# Reshaping a minibinder's interface with acylphosphatase

The target is a bacterial acylphosphatase: MITRFRLHIQGKVQGVFYRKSAQIHALSLNLKGWVRNLPDGSVEAEIEGDPEACQAMIQWCRQGPPMAQIRDVAVEEIPVCGDTQFIVRK

The starting design is a minibinder of 66 residues: GPVVEFDEEDLRELAPHPGASRIVLEAFAEELRRRNPELAERFKALLDSGKLTPELQRQFVERAMQ

Computed backbone of the complex, before any changes:
Amino acid sequence: MITRFRLHIQGKVQGVFYRKSAQIHALSLNLKGWVRNLPDGSVEAEIEGDPEACQAMIQWCRQGPPMAQIRDVAVEEIPVCGDTQFIVRK
Amino acid sequence: GPVVEFDEEDLRELAPHPGASRIVLEAFAEELRRRNPELAERFKALLDSGKLTPELQRQFVERAMQ
């Protein structure tokens, strides 16, 4: 079974190595999707894969890398898309 | 497996942020191996022995950008 989620991560989350850290962690969990910075200073991601791996990734996103300050992580389940990679999107 | 490449922006963000997680530092070690195998071996040795300080991390990341 494959699930997909959209994440909206708010706080001090840009310029703190969040996107690359997220890519590394998602790949370690065999997840697909992407992560990007938004113009308003937040981070957006979509993650797709095994349900337990998705939940582990969501929990990591609430912590972030050491220098991140996470105010909120909004999570929405969305339809699967069939991504084959996990990329940092511009 | 999937290759995690670090571009210049990634390295600039990593260098001043001591305390990067073990999994991140291992991914950086693989990037460093592609750029400079001898430097990567030194980095990995420090990481594995628990002797990698924040200042040493910064120095290795800065060398990777050269």
């Amino acid at each position: 079974m494959i699930t997909r989620f959209r994440l909206h991560i708010q706080g001090k989350v840009q310029g703190v190595f969040y996107r690359k850290s997220a890519q590394i962690h998602a790949l370690s969990l065999n997840l697909k999707g992407w992560v990007r910075n938004l113009p308003d200073g937040s981070v957006e991601a979509e993650i797709e894969g095994d349900p337990e791996a998705c939940q582990a990734m969501i929990q990591w996103c609430r912590q972030g890398p050491p220098m991140a300050q996470i105010r909120d992580v909004a999570v929405e389940e969305i339809p699967v898309c069939g991504d084959t990679q996990f990329i940092v999107r511009k | 497996g999937p290759v995690v490449e670090f571009d210049e922006e990634d390295l600039r963000e990593l260098a001043p942020h001591p305390g990067a997680s073990r999994i991140v530092l291992e991914a950086f070690a693989e990037e460093l191996r592609r750029r400079n195998p001898e430097l990567a071996e030194r980095f990995k040795a420090l990481l594995d022995s628990g002797k990698l300080t924040p200042e040493l991390q910064r120095q290795f990341v800065e060398r990777a950008m050269q």

All structures here are predicted, and every effect on binding is computed from them rather than measured.

## The first helix and the target's Phe17, Arg19 and Lys20

The first mutant, Asp10Tyr, is a far poorer predicted binder than the starting design. Asp10, in the binder's first helix, lies against the target's Lys20 and forms a salt bridge with it. With tyrosine there, the model cannot place the binder reliably. A likely reason is that a bulky, neutral ring cannot pair with the lysine's charge as a carboxylate does. The starting design remains the parent sequence, the best so far and the one from which the next mutant is made.

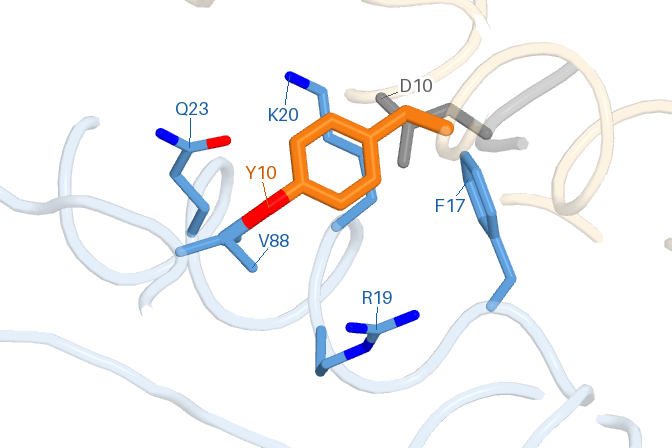
Asp10Tyr, with the old side chain in gray, the new one in orange, and target residues, including Phe17, Arg19 and Lys20, in blue. Here and below, any dashes link polar atoms that lie close in one sampled model; the text follows the consensus of the predictions, so the two can differ.

Together, Glu5Leu, Glu13Met and Ser21Ala make the design much less likely to bind, by the model. In the parent, Glu13 of the first helix rests on the target's Gly15 and Phe17, hydrogen bonds to the Phe17 backbone and forms a salt bridge with Arg19. In the binder's loops, Glu5 makes a backbone hydrogen bond to target Lys20, and Ser21 only grazes target His25. The mutant has no dependable pose. Methionine cannot reproduce the polar contacts of Glu13, which makes it the main suspect, although the replacements are not tested separately.

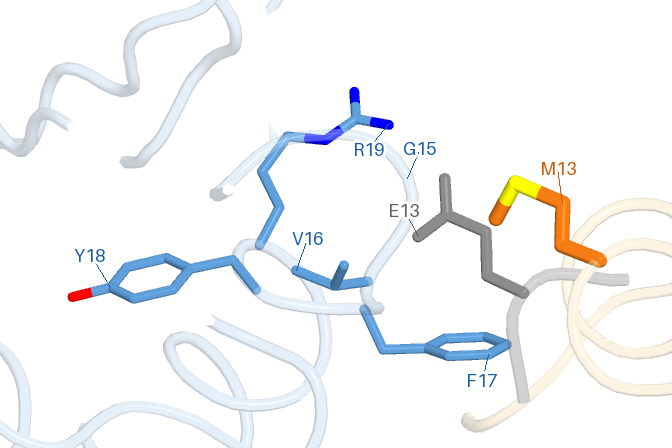
Glu13Met beside the target's Gly15, Phe17 and Arg19.

Leu14Val alone gives a far poorer predicted binder. Leu14 extends from the first helix to the ring of target Phe17, and with valine no convincing complex emerges. Valine is also hydrophobic, but it is shorter and branches next to the backbone, so it may both fall short of the ring and suit the helix less well.

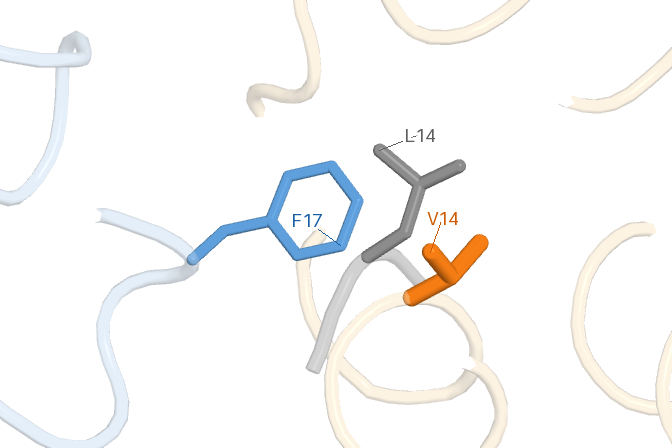
Leu14Val next to the target's Phe17.

The mutant combining Asp10Thr and Ala27Asp is, by the model, far less likely to bind. Its placement is uncertain, so only the old contacts offer clues. Threonine removes the charge that pairs with target Lys20, while aspartate adds a charge to the second helix where Ala27 sits against the target's nonpolar Ile24. Either could be costly, and the parent sequence stays as it is.

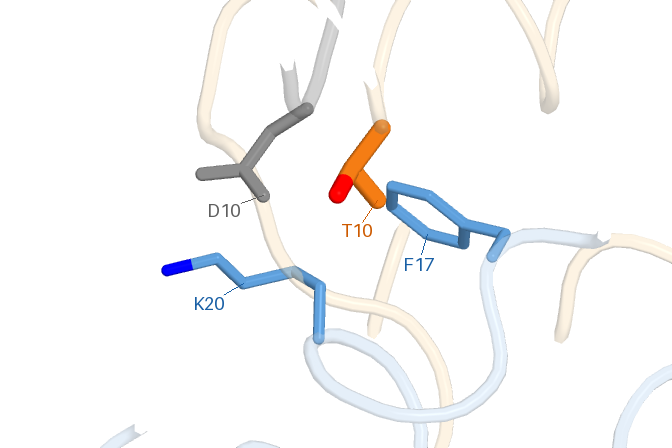
Asp10Thr, overlaid on the parent's pose, with the target's Phe17 and Lys20.

## The middle loop and the surrounding contacts

Ala20Gln yields a much better predicted binder. Position 20 lies in the loop between the binder's first two helices, where alanine hardly reaches the target's Pro66. Glutamine packs against that proline, and its extra length probably fills space that the methyl group leaves open. A polar side chain can supply packing through its carbon atoms in this way. This mutant becomes the parent sequence.

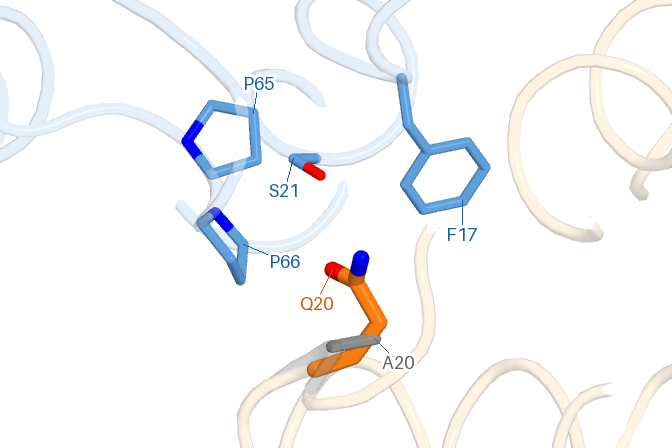
Ala20Gln with the target's Phe17, Pro65 and Pro66.

Against this new parent, Glu13Ser with Ile23Tyr is a far poorer predicted binder. Ser13 still touches target Phe17, but the backbone hydrogen bond, the Gly15 contact and the Arg19 salt bridge are gone. In the second helix, Ile23 covers the target's Ile24 and His25, whereas Tyr23 meets His25 and Ser28. A salt bridge between binder Asp7 and target Lys90 also disappears. Both polar and hydrophobic contacts suffer, so the blame may be shared.

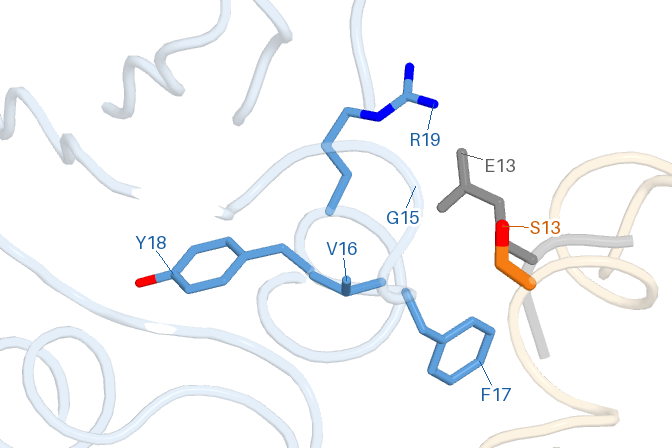
Glu13Ser facing the target's Gly15, Phe17 and Arg19.

The next mutant carries Val4Phe, His17Tyr and Ile23Thr, and the model finds it much less likely to bind. Phe4, in the binder's opening loop, keeps valine's contact with target Ile24 and adds Leu27. Tyr17, in the middle loop, lies on the target's Val16 and Met67 just as histidine does. The visible loss is at binder position 23, where threonine gives up the packing on target Ile24 and His25 and only brushes Ile24 and Ser28. This suggests, without isolating it, a need for isoleucine's larger nonpolar surface.

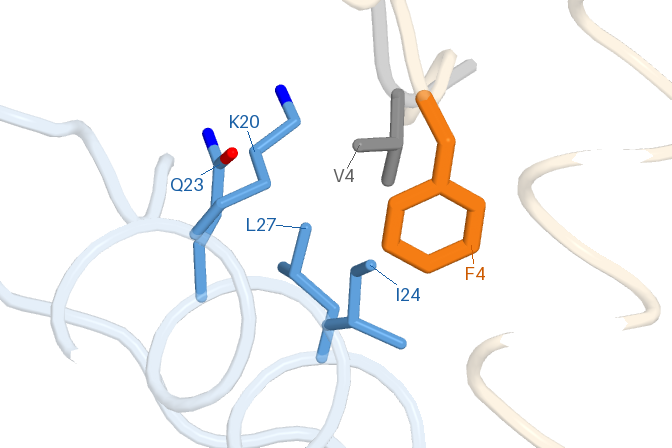
Val4Phe near the target's Lys20, Ile24 and Leu27.

## Around the ring of the target's Phe17

Phe6Tyr adds only a hydroxyl group, yet the result is a far poorer predicted binder. Phe6, in the opening loop, nestles against the target's Phe17 and Lys20. Tyrosine keeps both contacts and also reaches Ile24, so the contacts do not explain the drop. One possibility is that the hydroxyl is shielded from water without finding a hydrogen-bond partner.

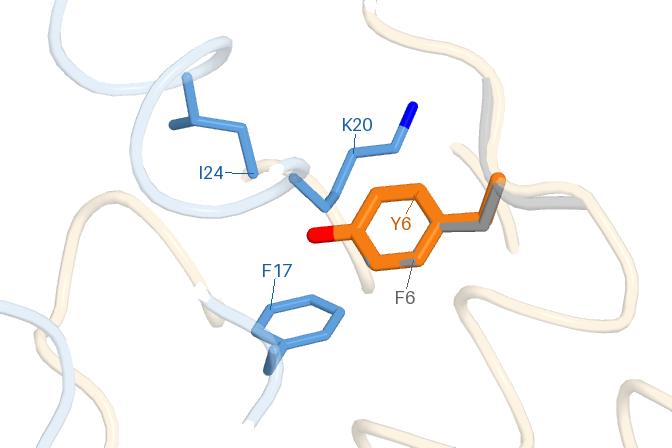
Phe6Tyr among the target's Phe17, Lys20 and Ile24.

With Asp10Glu, Glu13Gln and Leu14Pro, all in the first helix, the design is far less likely to bind, by the model. No reliable pose shows what becomes of these positions' contacts with the target's Gly15, Phe17, Arg19 and Lys20. Glu10 conserves its charge, but Gln13 cannot form a salt bridge, and Pro14 both removes the leucine lying on Phe17 and tends to break a helix. Those two are the more plausible causes.

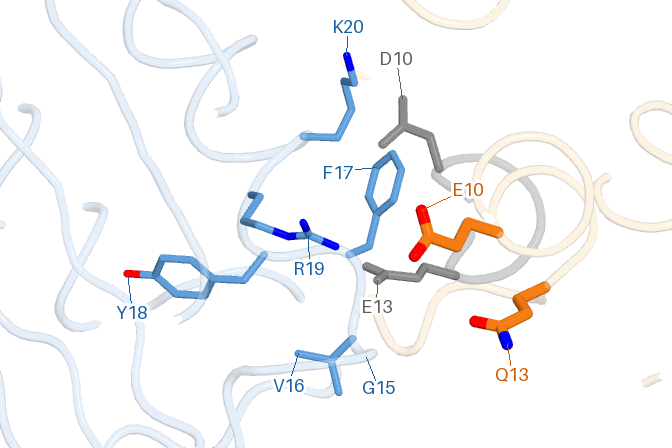
Glu13Gln and Asp10Glu, overlaid on the parent's pose, with the target's Phe17, Arg19 and Lys20.

Pairing His17Thr with Gln20Met leaves the design about as likely to bind as the parent, by the model. Thr17 trades histidine's contacts with target Val16 and Met67 for one with Pro66. Met20 keeps glutamine's contact with target Pro66 and spreads onto Phe17 and Pro65. Gains and losses may cancel, or this loop may simply accept several arrangements. Neither replacement is carried forward.

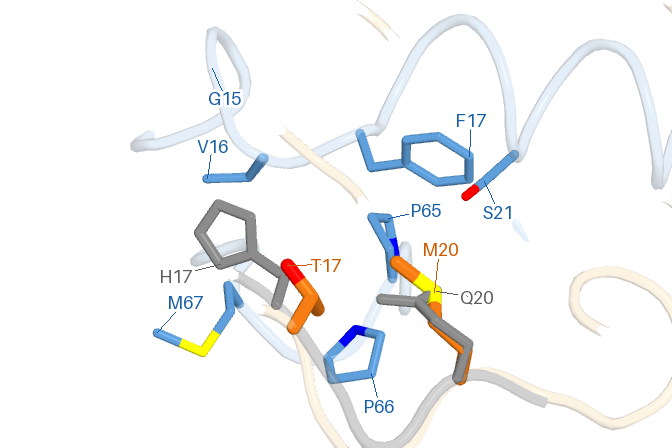
Gln20Met and His17Thr with the target's Val16, Phe17, Pro65, Pro66 and Met67.

His17Ser together with Met65Leu makes a better predicted binder. The small Ser17 only skims the target's Val16 and Met67, but binder Gln20 now reaches target Phe17 as well as Pro66. Position 65, in the binder's fourth helix, has no lasting target contact with either side chain. The smaller residue at 17 may let the loop settle more favorably, though an effect of Leu65 on the fold cannot be excluded. Both replacements enter the parent sequence.

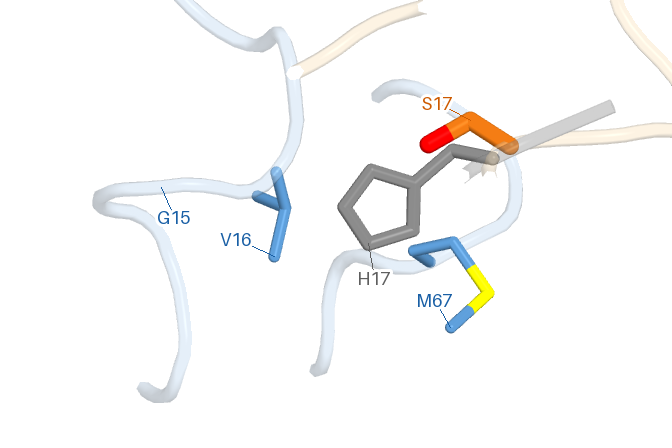
His17Ser beside the target's Gly15, Val16 and Met67.

## The salt bridges and their neighbors

The mutant with Asp10Glu, Leu46Ala and Gln57His is more likely to bind, by the model, and becomes the parent sequence. Glu10 has the same packing and salt bridge with target Lys20 that aspartate has. Positions 46 and 57, in the binder's third and fourth helices, make no consistent target contact before or after. The contacts therefore leave the gain unexplained. Glutamate is evidently acceptable at position 10, which strengthens the case against Gln13 and Pro14 in the earlier mutant.

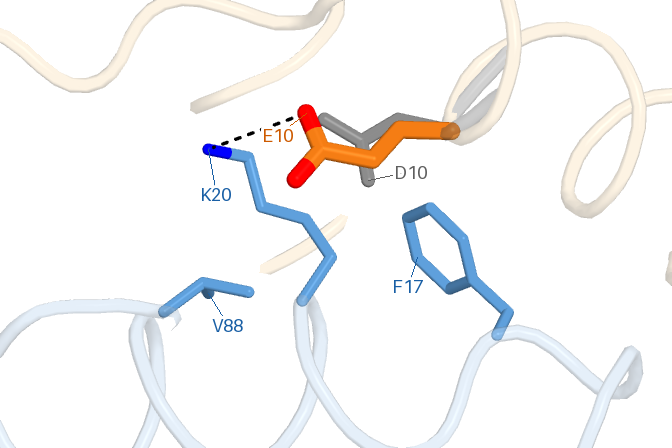
Asp10Glu with the target's Phe17, Lys20 and Val88.

Introducing Phe6Asn, Gln20Trp and Ser21Thr produces a much poorer predicted binder. In the parent, Phe6 lies on target Phe17 and Lys20, Gln20 lies on target Phe17 and Pro66, and the binder's Ser21 now hydrogen bonds to target His25. The model finds no trustworthy arrangement for the mutant. Asparagine removes an aromatic surface, tryptophan may be too large for its site, and threonine may disturb the loop, but their effects cannot be separated.

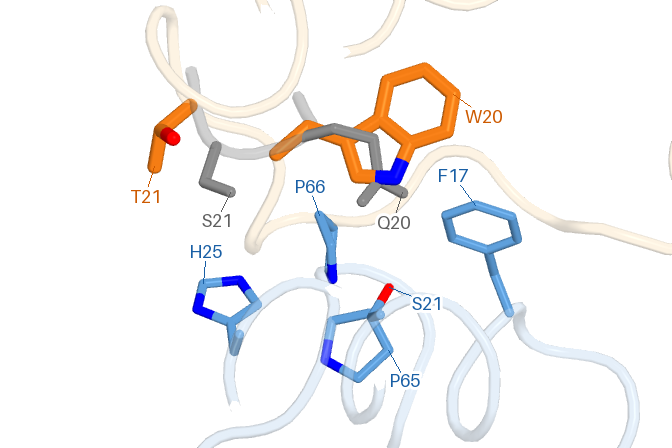
Gln20Trp and Ser21Thr, overlaid on the parent's pose, with the target's Phe17, His25 and Pro66.

A mutant bearing Glu10Met, Leu14Ile and Pro16Gln is far less likely to bind, by the model. It too lacks a well-defined pose. Pro16, in the middle loop, has only a glancing contact with target Met67, though its rigidity could matter. Met10 cannot form the salt bridge to target Lys20, and Ile14 changes the shape presented to target Phe17. Isoleucine branches next to the backbone as valine does, so the result is consistent with a preference for leucine here.

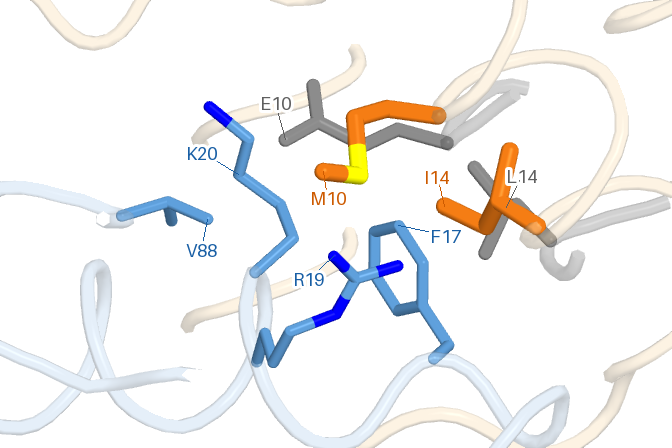
Glu10Met and Leu14Ile near the target's Phe17, Arg19 and Lys20.

The single replacement Glu13Asp gives a poorer predicted binder. Aspartate still sits against the target's Gly15 and Phe17, but loses both the hydrogen bond to the Phe17 backbone and the salt bridge with Arg19. Since the charge is unchanged, reach is the likely issue: a side chain one carbon shorter seems unable to bring its carboxylate to those partners.

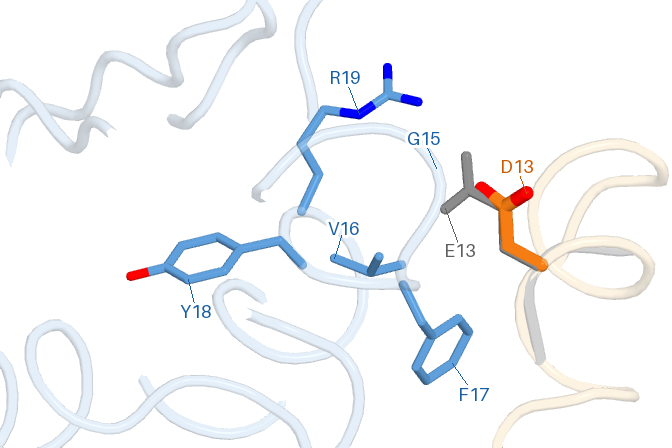
Glu13Asp opposite the target's Gly15, Phe17 and Arg19.

## The helix face around the target's Ile24

Val4Trp makes the design less likely to bind, by the model. Val4 rests on target Ile24, whereas tryptophan holds no stable contact with the target. The binder's neighboring Val3 meets target Ile24 and Leu27 instead. The opening loop apparently shifts because the large ring does not fit, and the substitute contacts do not seem to repay the cost.

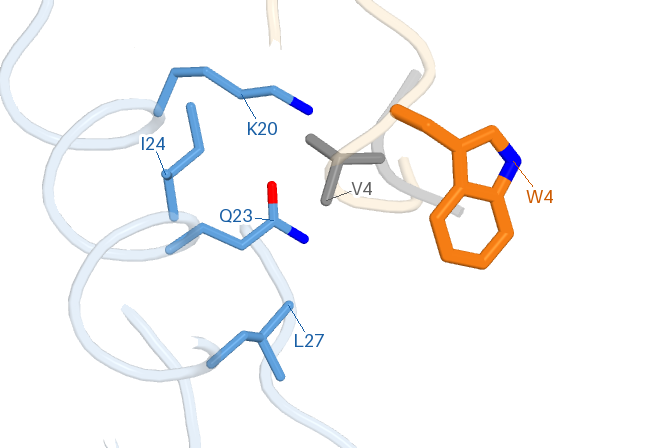
Val4Trp with the target's Lys20, Gln23, Ile24 and Leu27.

Combining the reversion Glu10Asp with Val24Tyr results in a far poorer predicted binder. Asp10 retains the packing and salt bridge with target Lys20. In the second helix, Val24 touches the target's Phe17 and Ile24. Tyr24 keeps Ile24 but leaves Phe17, meeting the target's Ser21 and hydrogen bonding to its Trp60, while binder Ile23 loses contact with target His25. The bulky tyrosine probably disrupts more than its new bond returns, although the reversion may contribute. The parent sequence is kept.

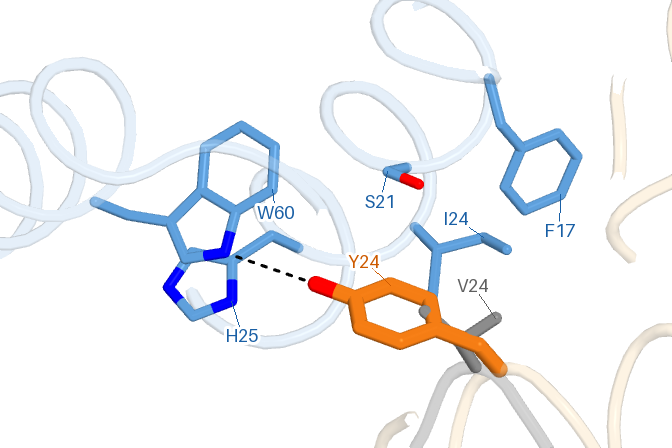
Val24Tyr among the target's Phe17, Ser21, Ile24, His25 and Trp60.

## The interface as a whole

The best design carries Asp10Glu, His17Ser, Ala20Gln, Leu46Ala, Gln57His and Met65Leu. It is a far better predicted binder than the starting design, and its interface is modelled with confidence.

Its sequence is: GPVVEFDEEELRELAPSPGQSRIVLEAFAEELRRRNPELAERFKAALDSGKLTPELHRQFVERALQ

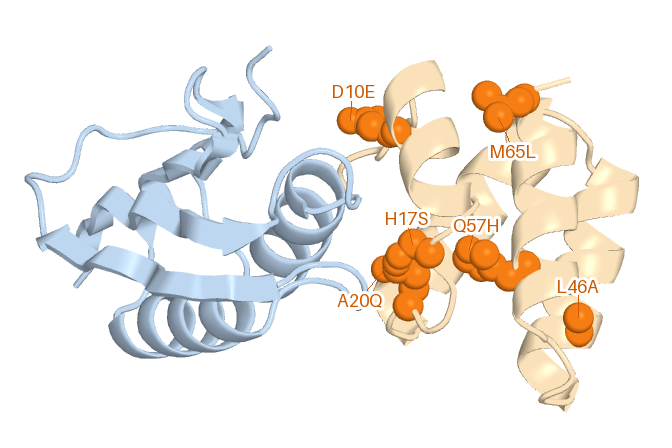
The final complex, with the target in pale blue, the binder in pale orange and the side chains that differ from the start as orange spheres.

The predictions favor a binder that closely surrounds the target's Phe17 and Ile24. The binder's Phe6, Leu14 and Val24 gather on Phe17, while its Val4, Ile23, Val24 and Ala27 cover Ile24. These positions appear to need nonpolar side chains of a particular size and shape. In the middle loop, a medium-length side chain such as Gln20 is favored for reaching target Pro66, position 17 can be small, and the binder's Ser21 supplies a hydrogen bond to target His25.

Next to this patch, the predictions favor acidic residues facing the target's positive charges. Binder position 13 does best with glutamate, long enough to reach both Arg19 and the Phe17 backbone. Position 10 can pair with target Lys20 through either aspartate or glutamate, and the binder's Asp7 and Glu9 add salt bridges to target Lys90, with Glu9 also engaging Arg19. The changes to avoid, by the model, are removing the charge at 10 or 13, shortening Glu13 or Leu14, adding a hydroxyl to Phe6, and putting large aromatic rings at position 4 and probably at 23 and 24, even when they bring new contacts.